# Editing a minibinder against the mannitol-specific IIC component

The target is the PTS system mannitol-specific IIC component from Bacillota, or possibly one domain of it.

Target sequence: MKGKKIEKKISKIVVACDAGMGSSAMGASTLKNKLKQAGVDVEVVNTAIDQIPGDADLVITHESLAQRAKSHAPKAEHISIKNFIGSPVYDELVERLSK

Starting binder sequence: SSKRKLVIRFLERVIEKFGDDEPDVVEELEFILDALKQADEDDDDSGIKFDFDTERAIKSFLDEIKDYVEEKASDEHVEIVKEEMKEALEEFRS

A model of the two together, with the target as the first chain:
């Protein structure tokens, strides 16, 4: 019965990878489409790690980049994933944000 | 845009060669293929940019697909992906 007193609104999700890599766009597009299909109105973008915007509420990165991402966006919630393709995190987020 | 079409053709060839094998994997690859095609069509300010300007960017994307197939499918399917990656990278270099 805890955690319900937090009104932290997720308005912006950033999927991040190394500069010049295409994988984060795929992850961002996948998540955006799944959220859209669920009727969830959240901005989803992709960036390089060192370009993560300061207003990011949630940052999704590969495990190998997690510490760099946390250093660049210390205020955001961070989720680490193993692969941008087929990650169970996308469906978990859709469920979480649909409520 | 021609480099994005290169990645699209890669996915189309892999999906075709998988045929009726591994339907869950094919479904995920088709979802990715549709995402690539929609981004190309929309050409909007969505804040999502597929960056395929360099060989490193393309290889990273193709490696993610290979790693996914390695997790979910047989060694035979992984070899199909590796063959198609080789062709795609050679096409990029030409």
């Amino acid at each position: 019965m805890k955690g319900k007193k937090i009104e932290k609104k997720i308005s912006k999700i950033v999927v991040a990878c190394d500069a010049g890599m295409g994988s984060s766009a795929m992850g961002a597009s996948t998540l955006k489409n799944k959220l859209k299909q669920a009727g969830v109105d959240v901005e989803v973008v992709n960036t390089a790690i060192d370009q993560i915007p300061g207003d990011a509420d949630l940052v999704i990165t590969h495990e190998s980049l997690a510490q760099r991402a946390k250093s660049h966006a210390p205020k955001a919630e961070h989720i680490s994933i193993k692969n941008f393709i087929g990650s169970p995190v996308y469906d978990e987020l859709v469920e979480r944000l649909s409520k | 845009s021609s480099k994005r079409k290169l990645v699209i053709r890669f996915l189309e060839r892999v999906i075709e060669k998988f045929g009726d094998d591994e339907p869950d994997v094919v479904e995920e690859l088709e979802f990715i293929l549709d995402a690539l095609k929609q981004a190309d069509e929309d050409d909007d300010d969505s804040g999502i940019k597929f960056d395929f300007d360099t060989e490193r960017a393309i290889k990273s994307f193709l490696d993610e697909i290979k790693d996914y197939v390695e997790e979910k499918a047989s060694d035979e399917h992984v070899e199909i992906v590796k063959e198609e990656m080789k062709e795609a990278l050679e096409e990029f270099r030409s």

Every structure and every verdict on binding below comes from computation rather than measurement.

## Step 1: E64D

Binder residue E64, in helix 3, lies against target F84 and I85 and hydrogen-bonds to the F84 backbone. Incorporating E64D, which shortens the side chain by one carbon, is predicted to boost affinity, and the variant becomes the running best.

D64 hydrogen-bonds to target S23, and its backbone bonds to target N83. Elsewhere, binder L36, F52 and F61 gain contacts with target M26, G22 and S23, respectively, while binder E28 stops packing against target I85. The shorter acid probably suits the S23 hydroxyl and lets its neighbours settle closer.

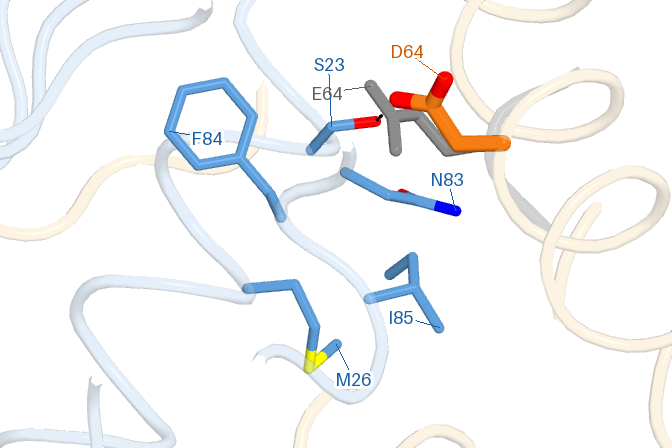
E64D, with the old side chain in gray, the new one in orange, and target S23, M26, N83, F84 and I85 in blue. Here and below, any dashes link polar atoms that lie close in one sampled model; the text goes by what most predictions agree on, which may be fewer bonds.

## Step 2: D64A

This edit removes the binder carboxylate that bonds to target S23. With D64A, the binder is expected to hold the target more loosely, so D64 stays.

A64 keeps the backbone bond to target N83 but offers S23 no partner. Since no other contact changes, the missing hydrogen bond is the likely cause.

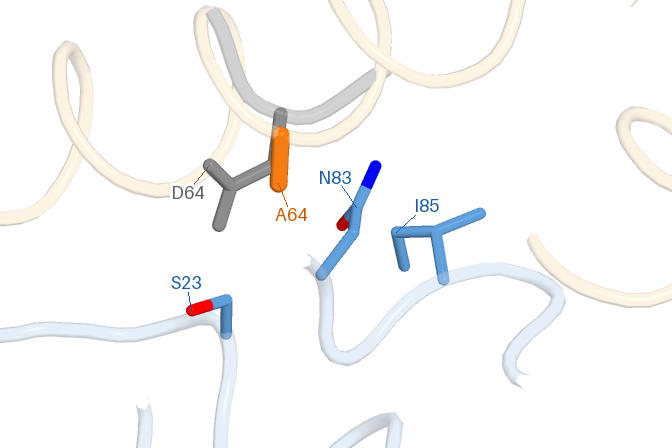
D64A beside target S23, N83 and I85.

## Step 3: F50L

F50, in a binder loop, rests on target A25 and M26. For F50L, the computed call is worse, and F50 is retained.

Leucine touches the same two residues, so the contacts alone do not explain the loss. A broad aromatic ring may cover this nonpolar stretch of target helix more fully.

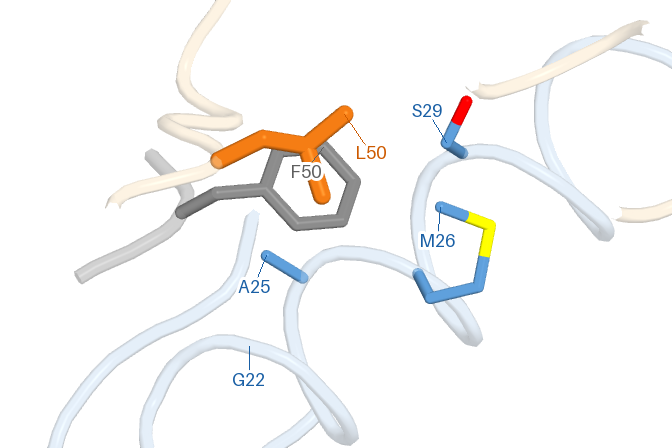
F50L with target G22, A25, M26 and S29.

## Step 4: D64Y

A large aromatic residue replaces binder D64, the hydrogen-bond partner of target S23 and N83. The predicted outcome of D64Y is a loss of affinity, and the edit is dropped.

Y64 lies against target S23, H62, N83 and F84 and keeps the backbone bond to N83, but the hydrogen bond to S23 is gone. Touching more residues apparently does not make up for it.

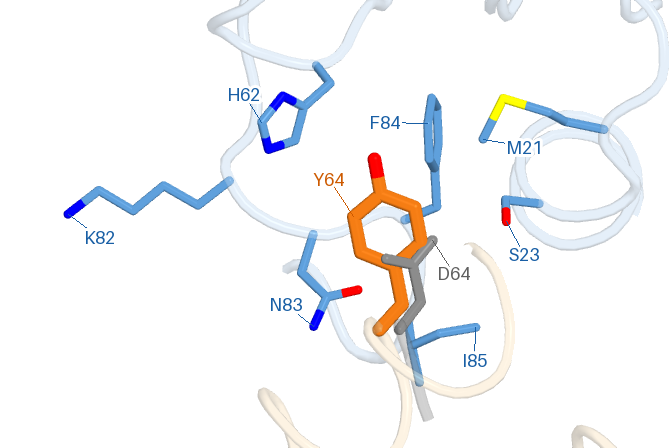
D64Y among target residues including S23, H62, N83 and F84.

## Step 5: K49Q

Binder loop residue K49 hydrogen-bonds through its backbone to target N46. Once K49Q is made, the modelled interaction is about as strong as in the running best, which keeps K49.

Glutamine makes the same bond. A main-chain contact needs no particular side chain, which probably explains why the positive charge is dispensable.

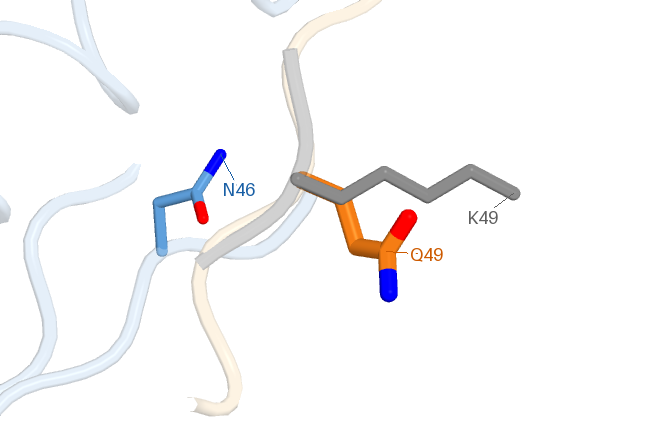
K49Q next to target N46.

## Step 6: Y68F

Y68, in binder helix 3, covers target I85 and G86, and this edit removes its hydroxyl. Versus the running best, the Y68F variant is predicted to bind about equally well, so Y68 stays.

F68 covers the same pair, and binder D51 gains a contact with target G20. The ring seems to do the work at this position.

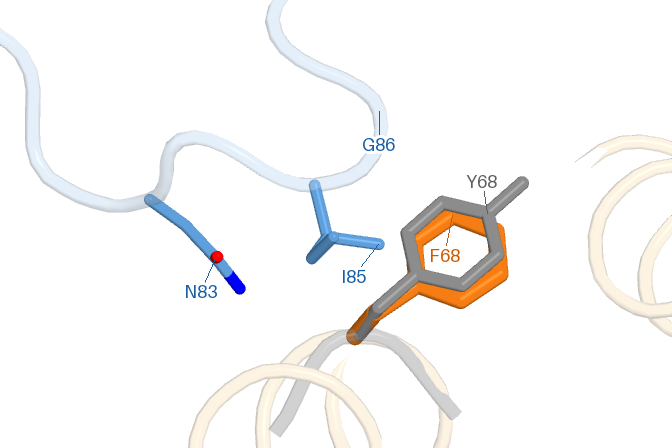
Y68F with target N83, I85 and G86.

## Step 7: F61E

The ring of F61, in binder helix 3, sits against target G22, S23 and M26. Incorporating F61E is predicted to leave affinity about the same, and F61 is kept.

E61 still reaches target G22 and M26 and adds a hydrogen bond to the S23 backbone. Binder S60 gains contact with target M21 and binder I65 with M26, while binder F52 loses G22. The new bond and the rearranged packing may offset the loss of the ring.

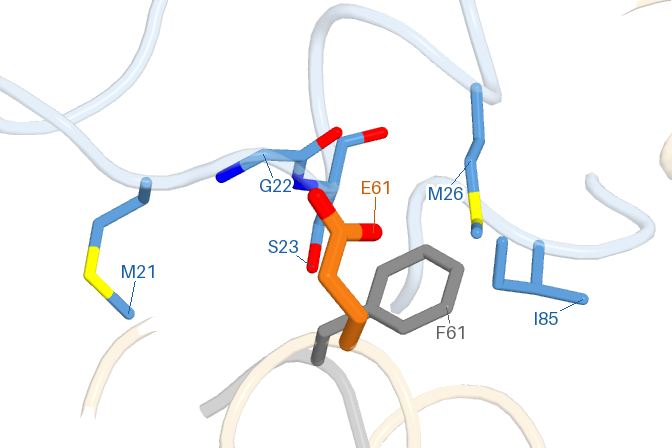
F61E with target M21, G22, S23, M26 and I85.

## Step 8: A35I

A35, in binder helix 2, has only a methyl side chain and touches target M26. With A35I, the binder is predicted to hold the target far more tightly. The edit joins E64D in the running best.

I35 spans target M26 and S29, while binder I48 gives up its contact with S29. The larger nonpolar side chain probably fills space along the target helix that alanine leaves empty.

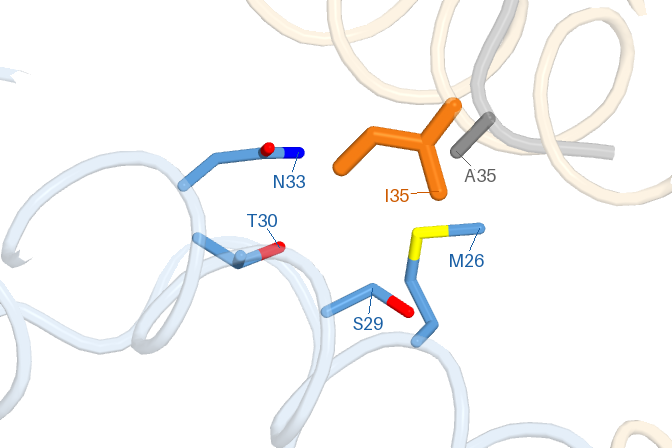
A35I facing target M26, S29, T30 and N33.

## Step 9: I32Q

One turn away in binder helix 2, I32 bridges target M26 and I85. The computed call on I32Q is worse, so I32 remains.

Q32 touches both residues too, but binder F61 loses target G22 and S23. Binder S46 and D51 gain backbone bonds to target K32 and G22, respectively, and binder I48 regains target S29. Those gains are probably outweighed by the disturbed ring and the cost of placing a polar amide between two hydrophobic side chains.

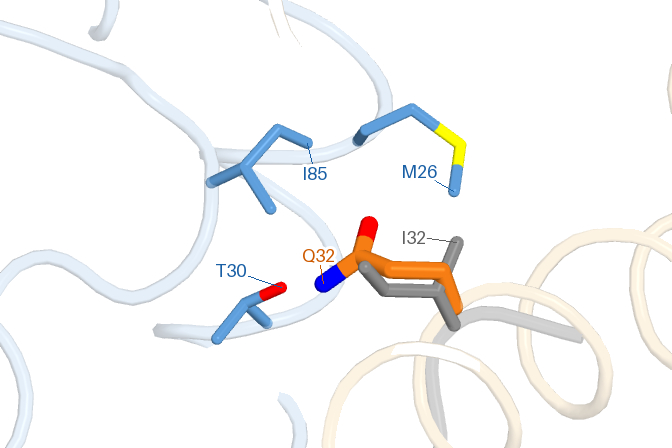
I32Q with target M26, T30 and I85.

## Step 10: Q38D

Q38, also in binder helix 2, makes no lasting contact with the target. The predicted outcome of Q38D is essentially no change in affinity, and the edit is not carried forward.

D38 also stays clear of the target, so its negative charge presumably has little to act on.

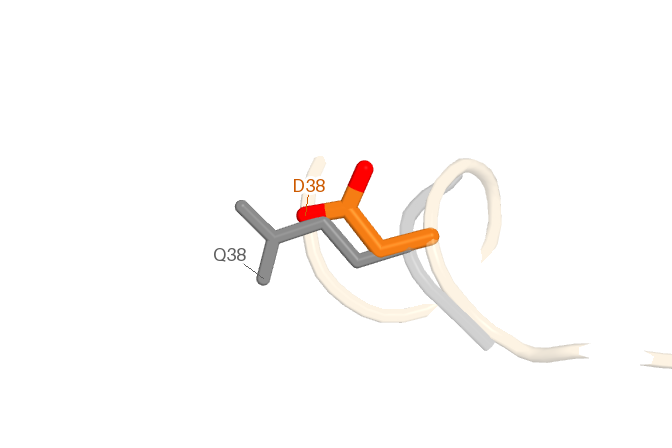
Q38D, with no target residue near enough to show.

## Step 11: D64L

Binder D64, bonded to target S23 and N83, is exchanged for a nonpolar residue of similar shape. Once D64L is made, the modelled interaction is severely undermined, and D64 stays.

L64 leans on target S23 and I85 but makes neither hydrogen bond. Binder F52 loses target G22 and binder F61 loses S23 and I85, although the binder S46 backbone gains a bond to target K32. Glutamate, alanine, tyrosine and leucine all lack the S23 bond and all fall short of aspartate, which suggests that this bond matters.

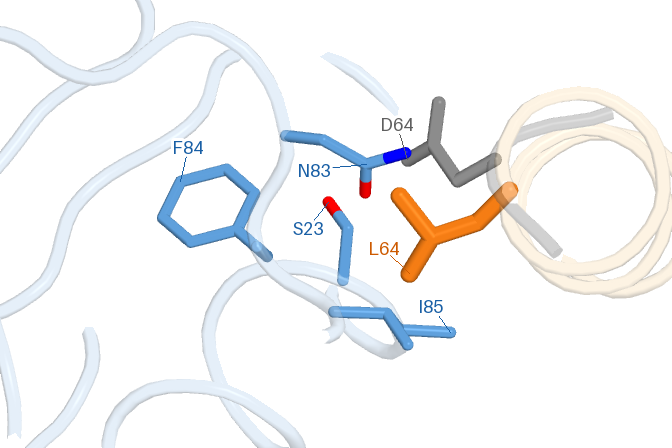
D64L beside target S23, N83, F84 and I85.

## Step 12: S46P

Binder loop residue S46 only grazes target K32, V44 and V45. Versus the running best, the S46P variant is expected to be a similarly good binder, and S46 is retained.

P46 brushes target K32 alone, and binder D45 forms a salt bridge with that lysine. The loop appears to accept proline's restricted backbone, while a salt bridge at the edge of an interface may add little.

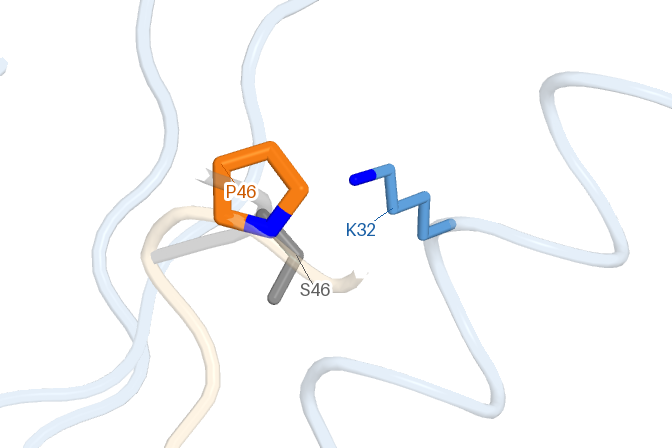
S46P near target K32.

## Step 13: E41A

E41, in binder helix 2, has no consistent partner on the target. Incorporating E41A is not predicted to alter affinity appreciably, so the running best stands.

A41 has no partner either, which suggests that this acid contributes little to the interface.

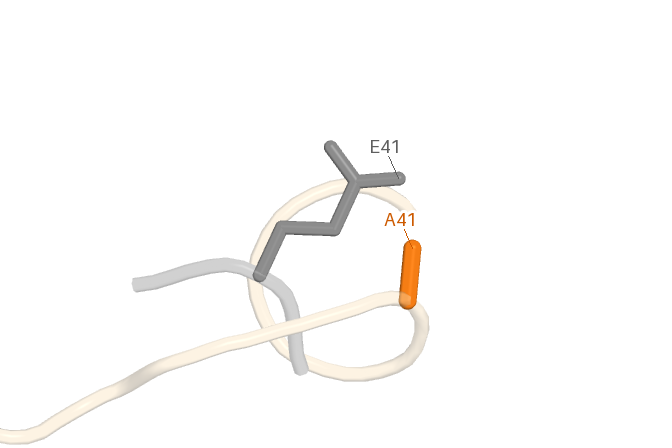
E41A, with the old binder overlaid on the new pose and no target residue close enough to draw.

## Step 14: F61V

In the running best, binder F61 now contacts target G22, S23, M26 and I85. With F61V, the binder is predicted to hold the target far more loosely, and F61 stays.

V61 reaches only G22 and S23. Binder I35 also loses target M26 and binder I65 loses target I85, while binder S46 gains a backbone bond to target K32. Glutamate, tolerated here before A35I, keeps the M26 contact. Reach may therefore matter more than aromaticity, with the branched valine being too short.

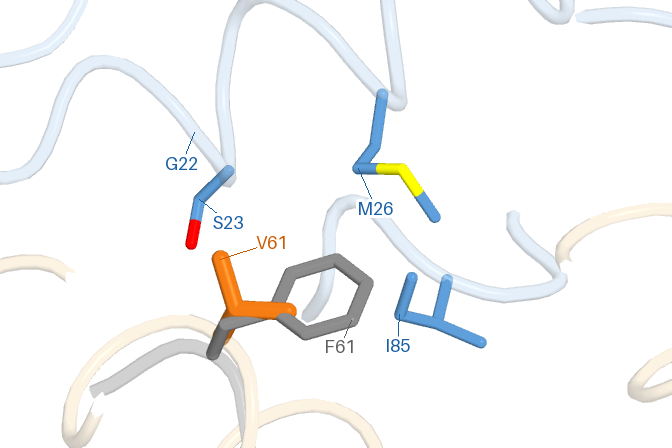
F61V with target G22, S23, M26 and I85.

## Step 15: E90A

E90 lies in binder helix 4 and does not engage the target. For E90A, the computed call is no real difference, and the edit is set aside.

A90 likewise stays out of the interface. Binder F50 picks up a contact with target G22, without evident benefit.

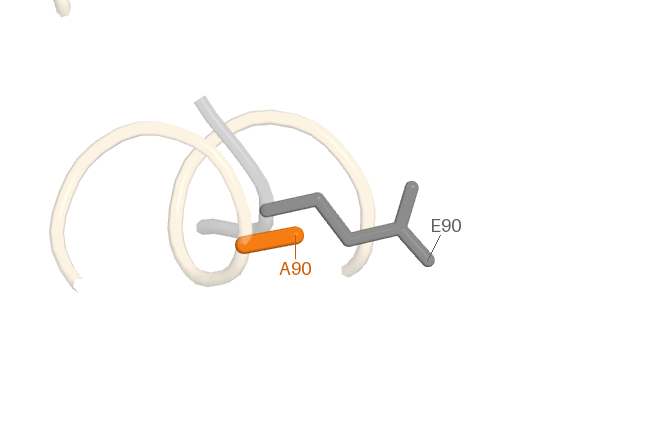
E90A, with no target residue within drawing range.

## Step 16: K49R

This edit keeps the positive charge of binder K49, whose backbone bonds to target N46. The predicted outcome of K49R is about the same affinity, so K49 remains.

R49 preserves the bond, and binder F50 again gains target G22. Lysine, glutamine and arginine fare alike, as expected if the position acts through its main chain.

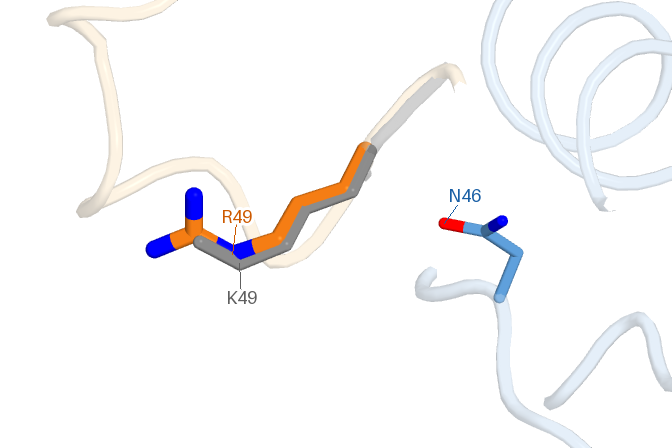
K49R next to target N46.

## Step 17: I58F

I58 belongs to binder helix 3 but has no persistent contact with the target. Once I58F is made, the predicted interaction is roughly preserved, and the running best keeps I58.

F58 finds no target partner, although binder D51 gains a main-chain hydrogen bond with target G22. The binder seems to accommodate the extra bulk without profiting from it.

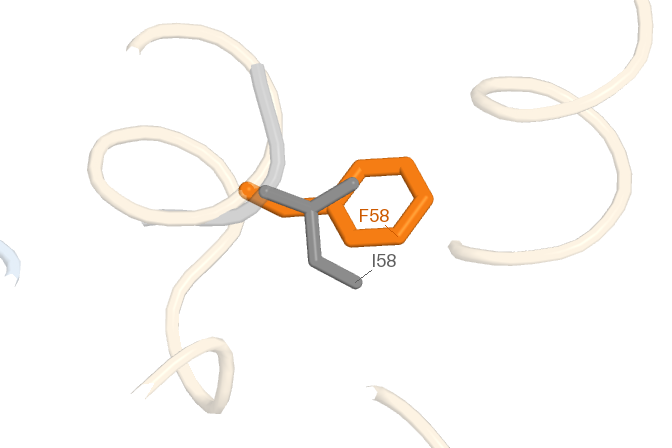
I58F, with no target residue close enough to appear.

## Step 18: D51G

Binder loop residue D51 skims target A19, G20, M21 and G22. Versus the running best, the D51G variant is predicted to be the weaker binder, so D51 is kept.

G51 only grazes G20, while binder F50 gains a main-chain bond with target G22. Such faint contacts do not clearly explain the result. Glycine may make the loop more flexible and so more costly to order on binding.

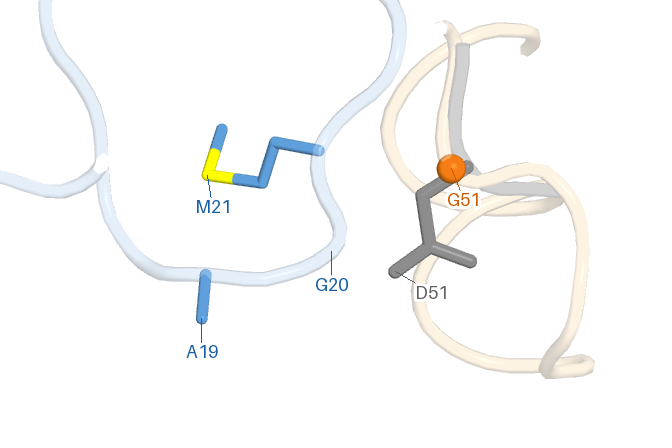
D51G beside target A19, G20 and M21.

## Step 19: E76K

This edit reverses the charge of E76, a residue in binder helix 4 with no stable target contact. Incorporating E76K is expected to leave affinity much as it is, and the edit is not adopted.

K76 makes no stable contact either, so charge here probably matters little. Binder F50 once more gains target G22, with no apparent effect.

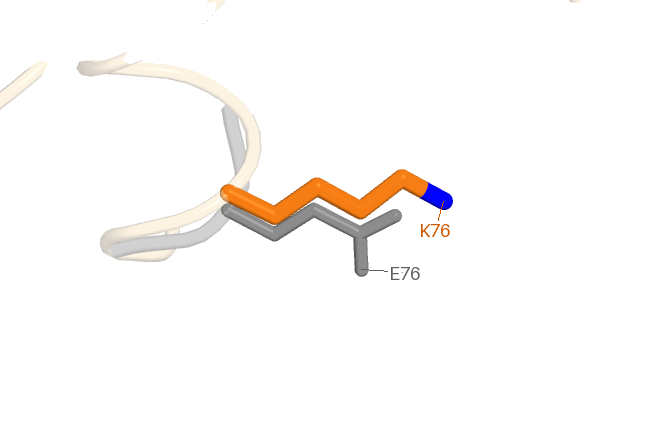
E76K, with no target residue near enough to include.

## The best design

The best design overall carries E64D and A35I. It is predicted to bind far better than the starting design, and its interface is modelled with confidence.

Final binder sequence: SSKRKLVIRFLERVIEKFGDDEPDVVEELEFILDILKQADEDDDDSGIKFDFDTERAIKSFLDDIKDYVEEKASDEHVEIVKEEMKEALEEFRS

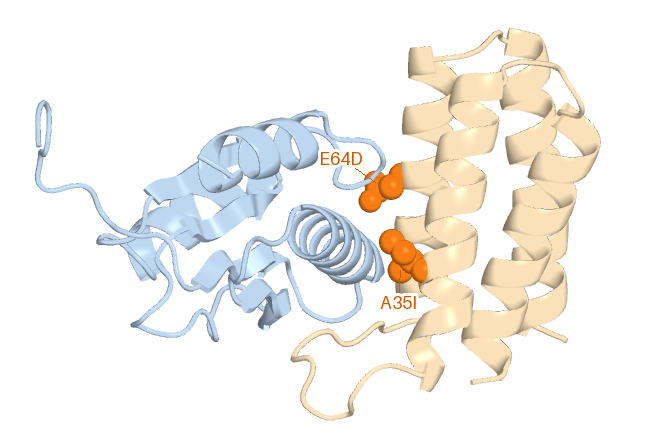
The whole final complex, with the target in pale blue, the binder in pale orange and the side chains that differ from the start as orange spheres.

## What this target wants from a binder

The predictions favor nonpolar side chains gathered around target M26 and I85. In binder helix 2, I32 bridges the two, and isoleucine at position 35 extends the packing to target S29. Binder position 61 appears to need enough length to reach M26, which phenylalanine supplies, as does glutamate in the one background tried. Either tyrosine or phenylalanine at binder position 68 covers target I85 and G86. Binder F31, L36, I48, F52 and I65 add further packing, though no edit tests them.

Beside this patch, the predictions favor aspartate at binder position 64, a short hydrogen-bond acceptor for target S23. In the binder loop, they prefer phenylalanine to leucine at position 50, against target A25 and M26. Binder G47 and K49 hold target N46 through their backbones, and the side chain at 49 can vary.

The binder choices to avoid, on these predictions, are a polar amide at 32, a short branched residue at 61, glycine at 51 and any residue at 64 that gives up the S23 hydrogen bond. The edits tried outside the interface, at binder positions 38, 41, 58, 76 and 90, leave predicted affinity about where it is.